The target is an HNH endonuclease family protein from Corynebacterium.

Target sequence: MRGPRGVIQDLYTGERIDAAVDELQIDHVFPLAAAWDMGAATWPRAKAEDFANDPLNVVAVSAAANQDKSDALPAAWMPPYHRHRCWYSQRLAAVSARYQLALSQPDITRMKRSCWVSEVLGLSLKSQFALSYPVGHPQRGQRGRPRRDVSTTQ

Starting binder: MSKKIKLTSEERKALEEILAALAKWLMALNEEEIKNEGSNSEILERIRKRMEDVLSMIDVVHDLLE

Co-folded model of the target and the binder:
């Protein structure tokens, strides 16, 4: 269910965020650093750029959630909001398939279990994918420059 | 982790019944979470903590059934 205009539910935490006042950050669902470890180290530059800018792999989330996730894959981190974990897993799996990136067995196990839970709770895949983003999605490319350490610049 | 405990058919059936009970518990907690979304954060936090505990128990049962 959508909130008032400009207020959305954070995709990772399930908490209300106000796009006019709250800081949103671009997250790569399959993190760039994790992709390096799971197959991207050998990619030509053009493929790496496609991956970094692919809307399939990009979401706008709260800064707190993005920093809590960091570069983790599902074995180490899942969205705190149980109702969005299967959606997250399906998005990650789709990126993995598109770019032939590996996932570890513990990642896959946790992803599959999150979707088992979604079935138990009767969550629709359509309703999970219908979650809205704020107008004016984040900038082209990664979260700002390739450097992620915002604290050193402010 | 390598190989897990090998189960008898009676043990497997018991674990499957436990899993079904945990799933029902999780469904009830999910309904309580929905009812309390947007309310006092203390109540919601307790529900979500209990949901995480049940989810952890479900993971343990899945590991044993594997």
């Amino acid at each position: 269910m959508r909130g008032p205009r400009g207020v959305i539910q954070d995709l990772y935490t399930g908490e209300r965020i106000d796009a006019a006042v709250d800081e949103l950050q671009i997250d790569h669902v399959f993190p760039l650093a994790a992709a390096w470890d799971m197959g991207a180290a050998t990619w030509p530059r053009a493929k790496a750029e496609d991956f970094a800018n692919d809307p399939l792999n990009v979401v706008a989330v709260s800064a707190a959630a993005n920093q809590d996730k960091s570069d983790a894959l599902p074995a180490a981190w899942m969205p705190p909001y149980h109702r969005h974990r299967c959606w997250y897993s399906q998005r990650l799996a789709a990126v993995s398939a598109r770019y032939q990136l590996a996932l570890s067995q513990p990642d896959i196990t946790r992803m599959k279990r999150s979707c088992w839970v979604s079935e138990v709770l009767g969550l629709s895949l359509k309703s999970q994918f219908a979650l809205s983003y704020p107008v004016g999605h984040p900038q082209r490319g990664q979260r700002g420059r390739p450097r992620r350490d915002v604290s050193t610049t402010q | 982790m390598s190989k897990k405990i090998k189960l008898t058919s009676e043990e497997r059936k018991a674990l499957e019944e436990i899993l079904a009970a945990l799933a029902k518990w999780l469904m009830a907690l999910n309904e309580e979470e929905i009812k309390n979304e947007g309310s006092n954060s203390e109540i919601l936090e307790r529900i979500r903590k209990r949901m995480e505990d049940v989810l952890s128990m479900i993971d343990v049962v899945h590991d044993l059934l594997e």

The structures and binding effects described here, however plausible, were all computed rather than measured.

The first step, I58Y/H62D, was predicted to be strongly deleterious. In the starting binder, which served as the reference, I58 lay against target W116, and H62 against target R113 and W116. The variant could not be placed reliably on the target, so its contacts offered no explanation.

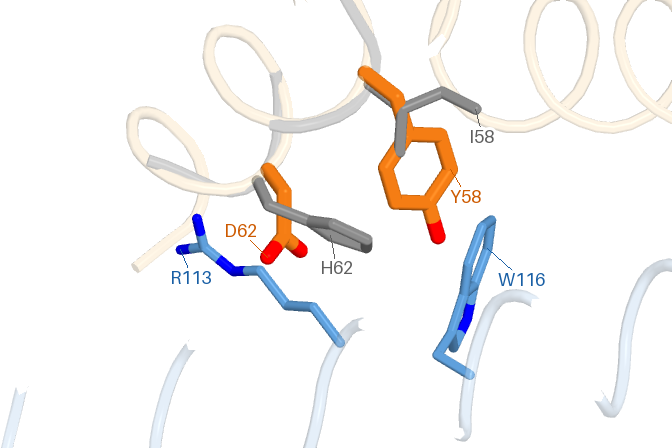
I58Y/H62D near target R113 and W116, overlaid on the earlier pose, with old side chains gray, new ones orange and target residues blue. Only one of the repeated predictions is pictured each time, with dashes for its possible hydrogen bonds; the discussion ignores those that don't recur across predictions.

E37M/I58P gave a large predicted loss. Binder E37, in a loop, had only grazed target Q9 and Y81, while I58 belonged to helix 2. No dependable pose emerged. Proline lacks a backbone NH and may have disrupted that helix, although it was not tested alone.

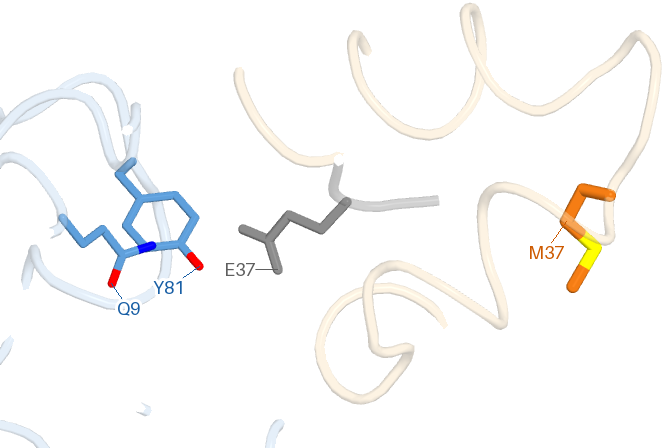
E37M near target Q9 and Y81, overlaid on the earlier pose.

A23R/E52D was predicted to be highly deleterious. Binder A23, in helix 1, had rested on target V120, and E52, in helix 2, had formed a salt bridge with target R85. A bulky charge beside valine or a shorter acid could each have been costly, but the pose was too uncertain to tell.

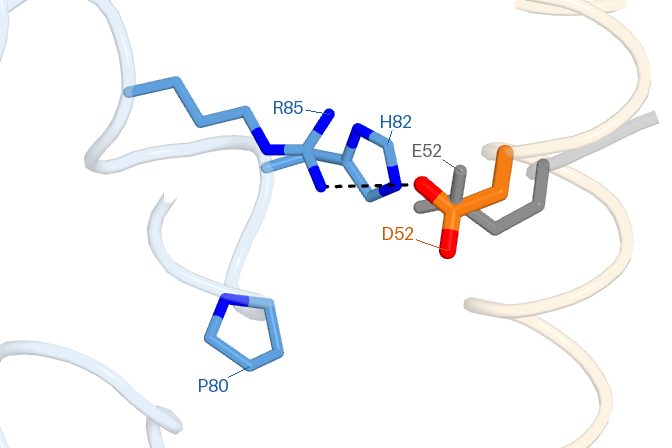
E52D with target P80, H82 and R85.

A large predicted loss followed from A23L/H62Y. Both replacements enlarged binder side chains, one facing target V120 and the other target R113 and W116. Crowding was possible, but there was no trustworthy pose to show it.

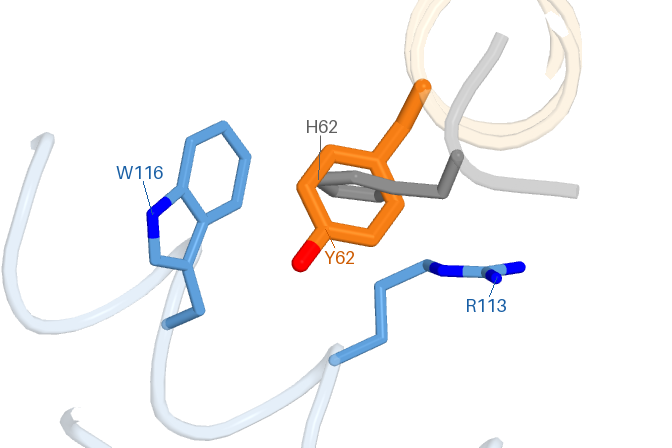
H62Y with target R113 and W116.

L26I/M27K, in helix 1, was predicted to be beneficial and became the reference. Binder L26 had packed on target L121 and M27 on target V120. After a shift in pose, I26 only brushed target L121 and L123, while K27 lay against L123, presumably through its hydrocarbon stem. Binder A23 moved onto target L121, and binder N30 gave up a hydrogen bond to target R83 while gaining contact with L125. Binder R48 ended up near the like charge of R83. These mixed changes did not clearly explain the gain.

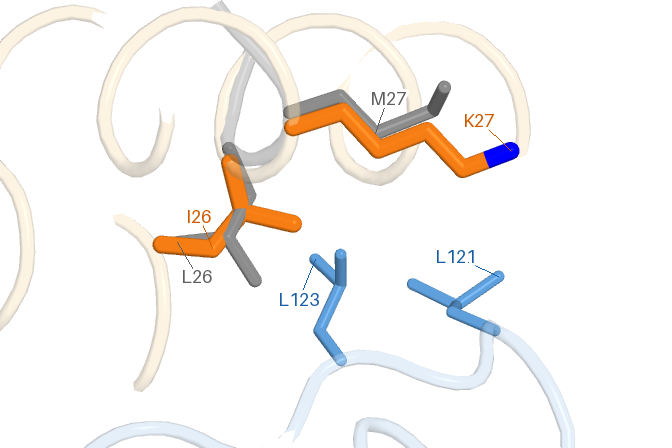
L26I/M27K with target L121 and L123, the old binder overlaid on the new pose.

N30K was predicted to be deleterious. The binder's asparagine had packed against target L125, whereas lysine brought a positive charge close to target R83. Repulsion was a likely cause, and binder K27 and M51 also lost contacts with target leucines.

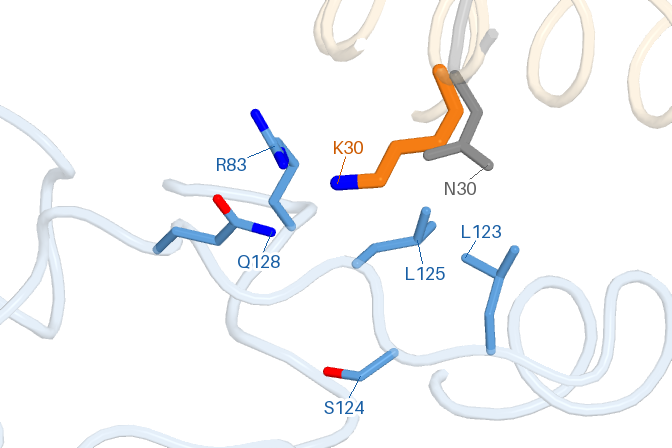
N30K with target R83, L123, L125 and Q128.

For R48Y/E66Q, the result was a large predicted loss. Binder R48, in helix 2, had touched target Q128 and sat near R83, but tyrosine found no lasting partner. At the binder's C terminus, Q66 skimmed target R113 much as E66 had, now without a complementary charge. The pose shifted, and binder A23, K27 and N30 left their leucine partners on the target. Removing the like charge at position 48 was evidently not enough in this pair.

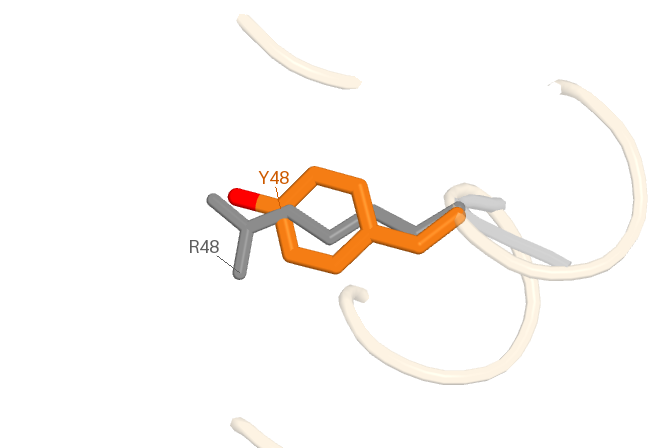
R48Y, the old binder overlaid on the new pose, with no target residue near enough to draw.

S56D brought a predicted loss. The serine in binder helix 2 had nestled against target H82, while aspartate made no stable contact. The binder slid, recovering starting contacts such as the hydrogen bond from its N30 to target R83. A larger, charged group may have fitted poorly beside H82.

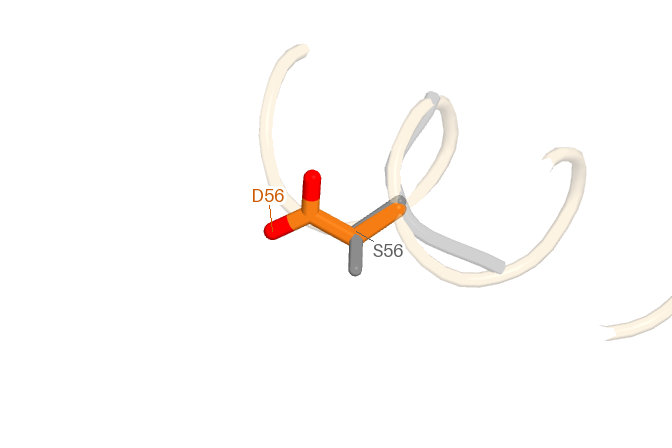
S56D, the old binder overlaid on the new pose, with no target residue in drawing range.

K27R/L55M was predicted to be deleterious. Binder position 27 traded target L123 for V120. Binder L55 had touched target H82, R83 and L125, whereas methionine reached H82 and V117. The pose shifted much as with S56D, and the contacts did not reveal which replacement was responsible.

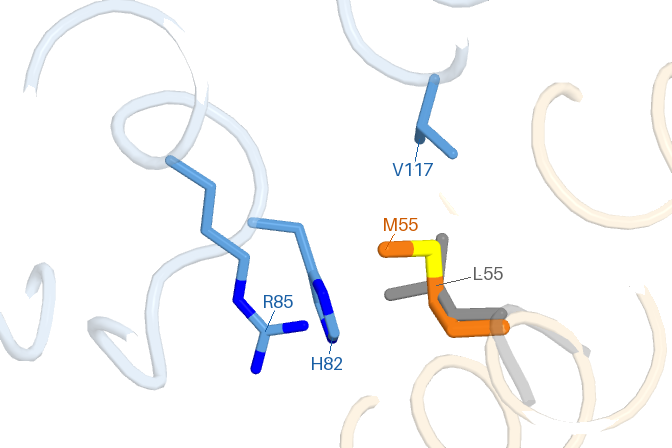
L55M with target H82, R85 and V117, the old binder overlaid on the new pose.

R48D produced a predicted gain and was carried forward. Where the binder's arginine had approached the positive charge of target R83, aspartate formed salt bridges with target R16 and R83, hydrogen-bonded to Q9 and Y81, and packed on Y81. The pose adjusted, bringing binder A23 onto target W116 and binder I26 onto V117 and L121. This lone replacement probably helped by turning repulsion into attraction, with a short acid suited to the surrounding hydrogen-bond donors.

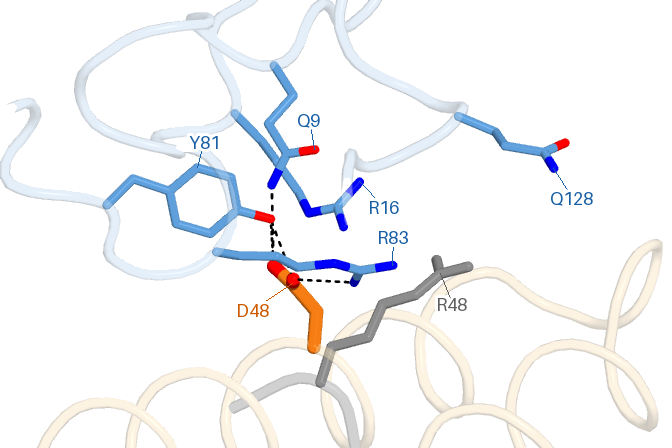
R48D with target Q9, R16, Y81, R83 and Q128.

A20M/E37I was predicted to be beneficial, and the pair joined the reference. Binder A20, in helix 1, had made no steady contact, but methionine reached target W116 and V120. In the binder's loop, I37 grazed target Q128 just as E37 had. Binder D48 lost its bridge to target R16, and binder E45 moved from R16 to P4. The added hydrophobic packing was a plausible source of the gain, though neither replacement was tried separately.

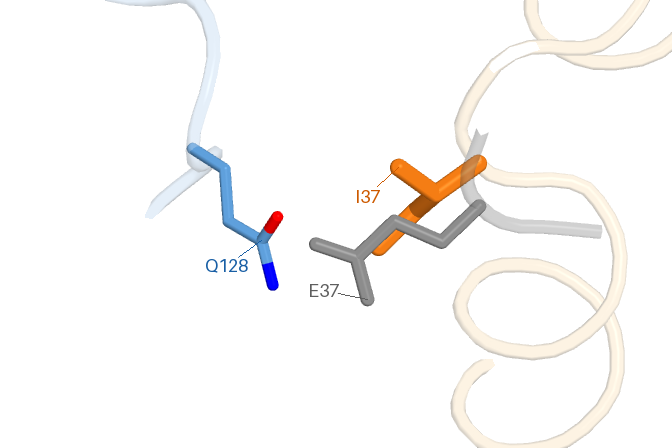
E37I with target Q128.

With D63N/E66M came a large predicted loss. Both acids at the binder's C-terminal end had formed salt bridges with target R113. Neither neutral replacement held a contact, and the binder adopted a different pose, suggesting that negative charge here helped anchor it.

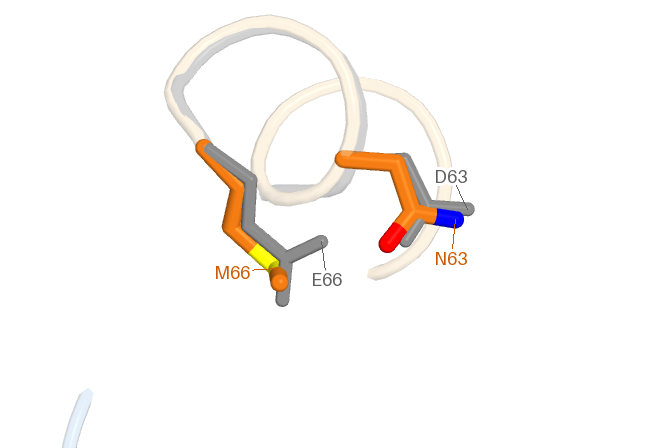
D63N/E66M, the old binder overlaid on the new pose, with no target residue close enough to show.

E52L was predicted to be strongly deleterious. By now binder E52 packed on target Y81 and H82 and hydrogen-bonded to H82 itself and to the backbone of H82 and R83. Leucine packed on Y81 and R83 but could make none of those bonds, and binder I26 lost touch with target L121 and L125. The exposed backbone groups probably needed a polar partner.

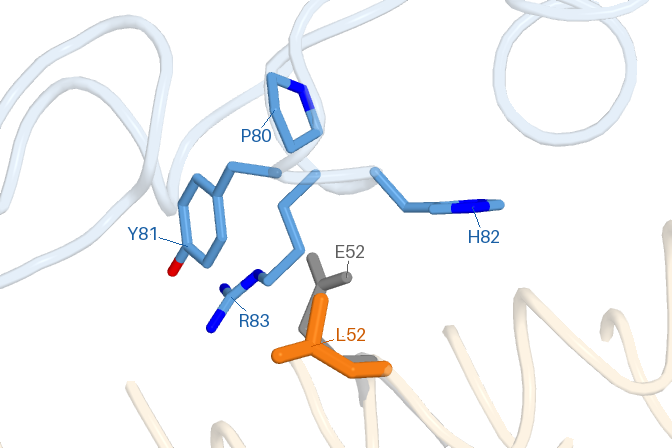
E52L with target P80, Y81, H82 and R83.

L19V/H62Y led to a large predicted loss. Binder V19 still touched target W116, and Y62 still touched R113 and W116, so the new side chains' own contacts did not explain it. Nearby, binder I58 lost target W116 and binder I26 lost V117, hinting at a poorer fit around the tryptophan.

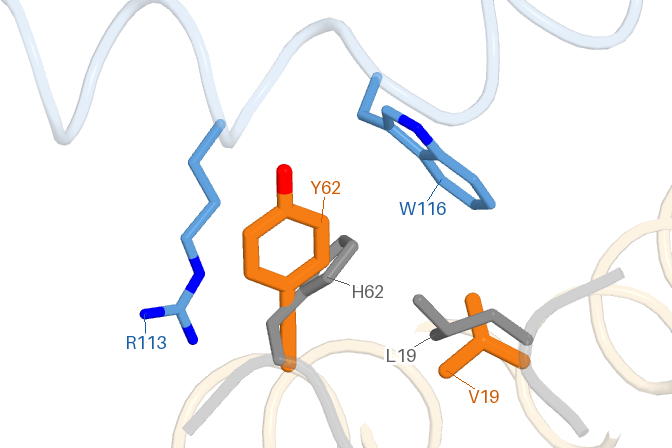
L19V/H62Y with target R113 and W116.

E45F/D48Y, in helix 2, was predicted to be deleterious. Binder E45 had packed on target P4 and R5 and hydrogen-bonded to the R5 backbone. Binder D48 had bridged to target R5 and R83 and hydrogen-bonded to Q9 and Y81. The rings offered only packing, F45 on target V7, Q9 and R16, and Y48 on Q9, R83 and F129. That apparently fell short of the polar network it displaced.

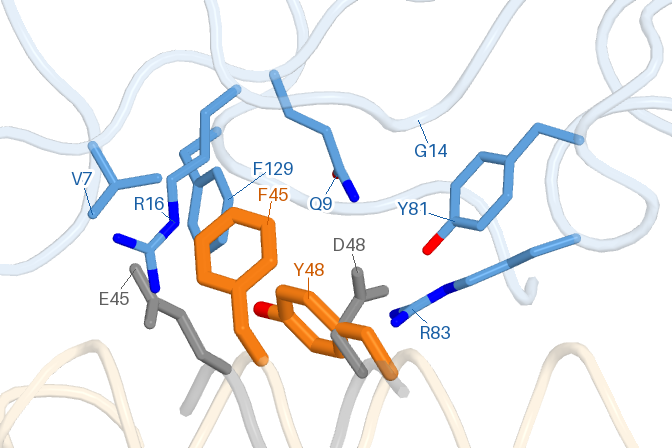
E45F/D48Y with target V7, Q9, R16, Y81, R83 and F129.

L55R/I58M showed a large predicted loss. Binder L55 had packed on target H82, R83 and V117, but arginine kept only H82. Binder M58 retained isoleucine's partners, target W116 and V117, while binder D59 lost a backbone hydrogen bond with target R113. A positive charge in this partly hydrophobic, arginine-flanked site was the likelier culprit, though it was not isolated.

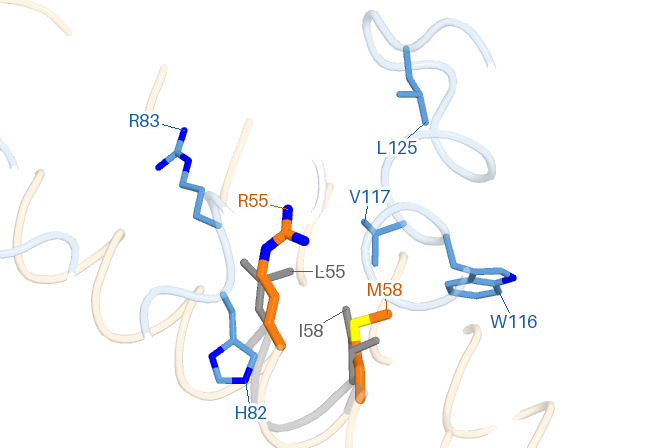
L55R/I58M with target H82, R83, W116, V117 and L125.

M20I/I26L was predicted to be deleterious. Unlike methionine, binder I20 made no steady contact with target W116 or V120. Restoring leucine at binder position 26 kept target V117 and L125 but lost L121. Both replacements thinned the hydrophobic packing, so either may have contributed.

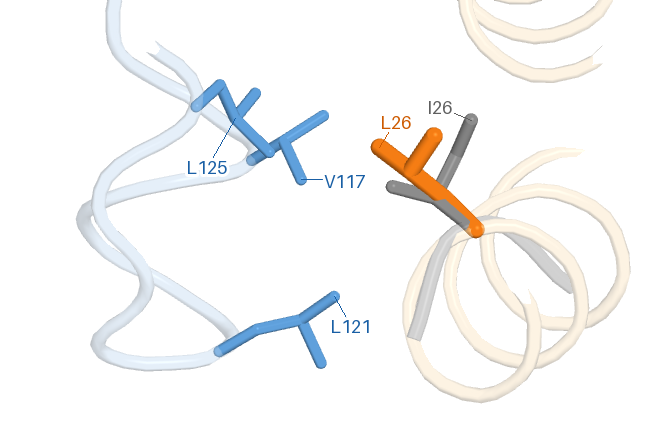
I26L with target V117, L121 and L125.

The best design overall combined A20M, L26I, M27K, E37I and R48D, for a large predicted gain over the start and a confidently modelled interface.

Final binder: MSKKIKLTSEERKALEEILMALAKWIKALNEEEIKNIGSNSEILERIDKRMEDVLSMIDVVHDLLE

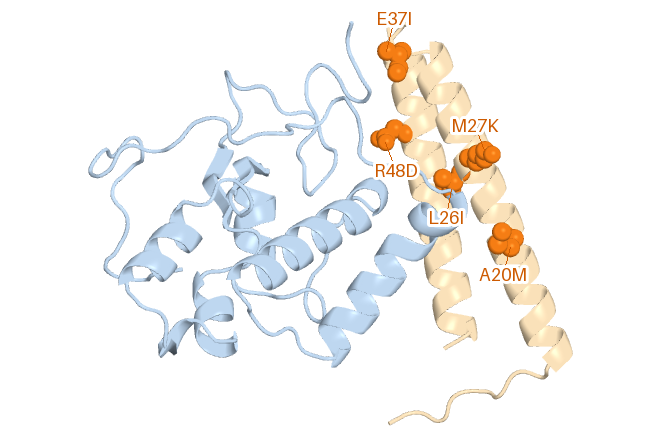
The final complex, with the target pale blue, the binder pale orange and side chains that differ from the start as orange spheres.

The predictions favored a binder that covered the target's hydrophobic patch and met its arginines with acids. Binder L19, M20, A23, I26, L55 and I58, with H62 and the stem of K27, covered target W116, V117, V120, L121 and L125. This face appeared to suit mainly aliphatic side chains, including one with methionine's reach at position 20.

On the polar side, the preferred residues were aspartate at binder position 48, facing target R5, Q9, Y81 and R83, and glutamate at 52, facing the backbone of target H82 and R83. Binder E45 bonded to target R5 and binder E33 to R83, while binder D59, D63 and E66 gathered around target R113, with D59 also reaching R85.

The predictions argued against positive charge near target R83, leucine at binder position 52 and aspartate at 56. On the evidence of paired replacements only, they also disfavored neutralizing binder positions 63 and 66, putting aromatics at 45 and 48, enlarging 23, and altering 55, 58 or 62.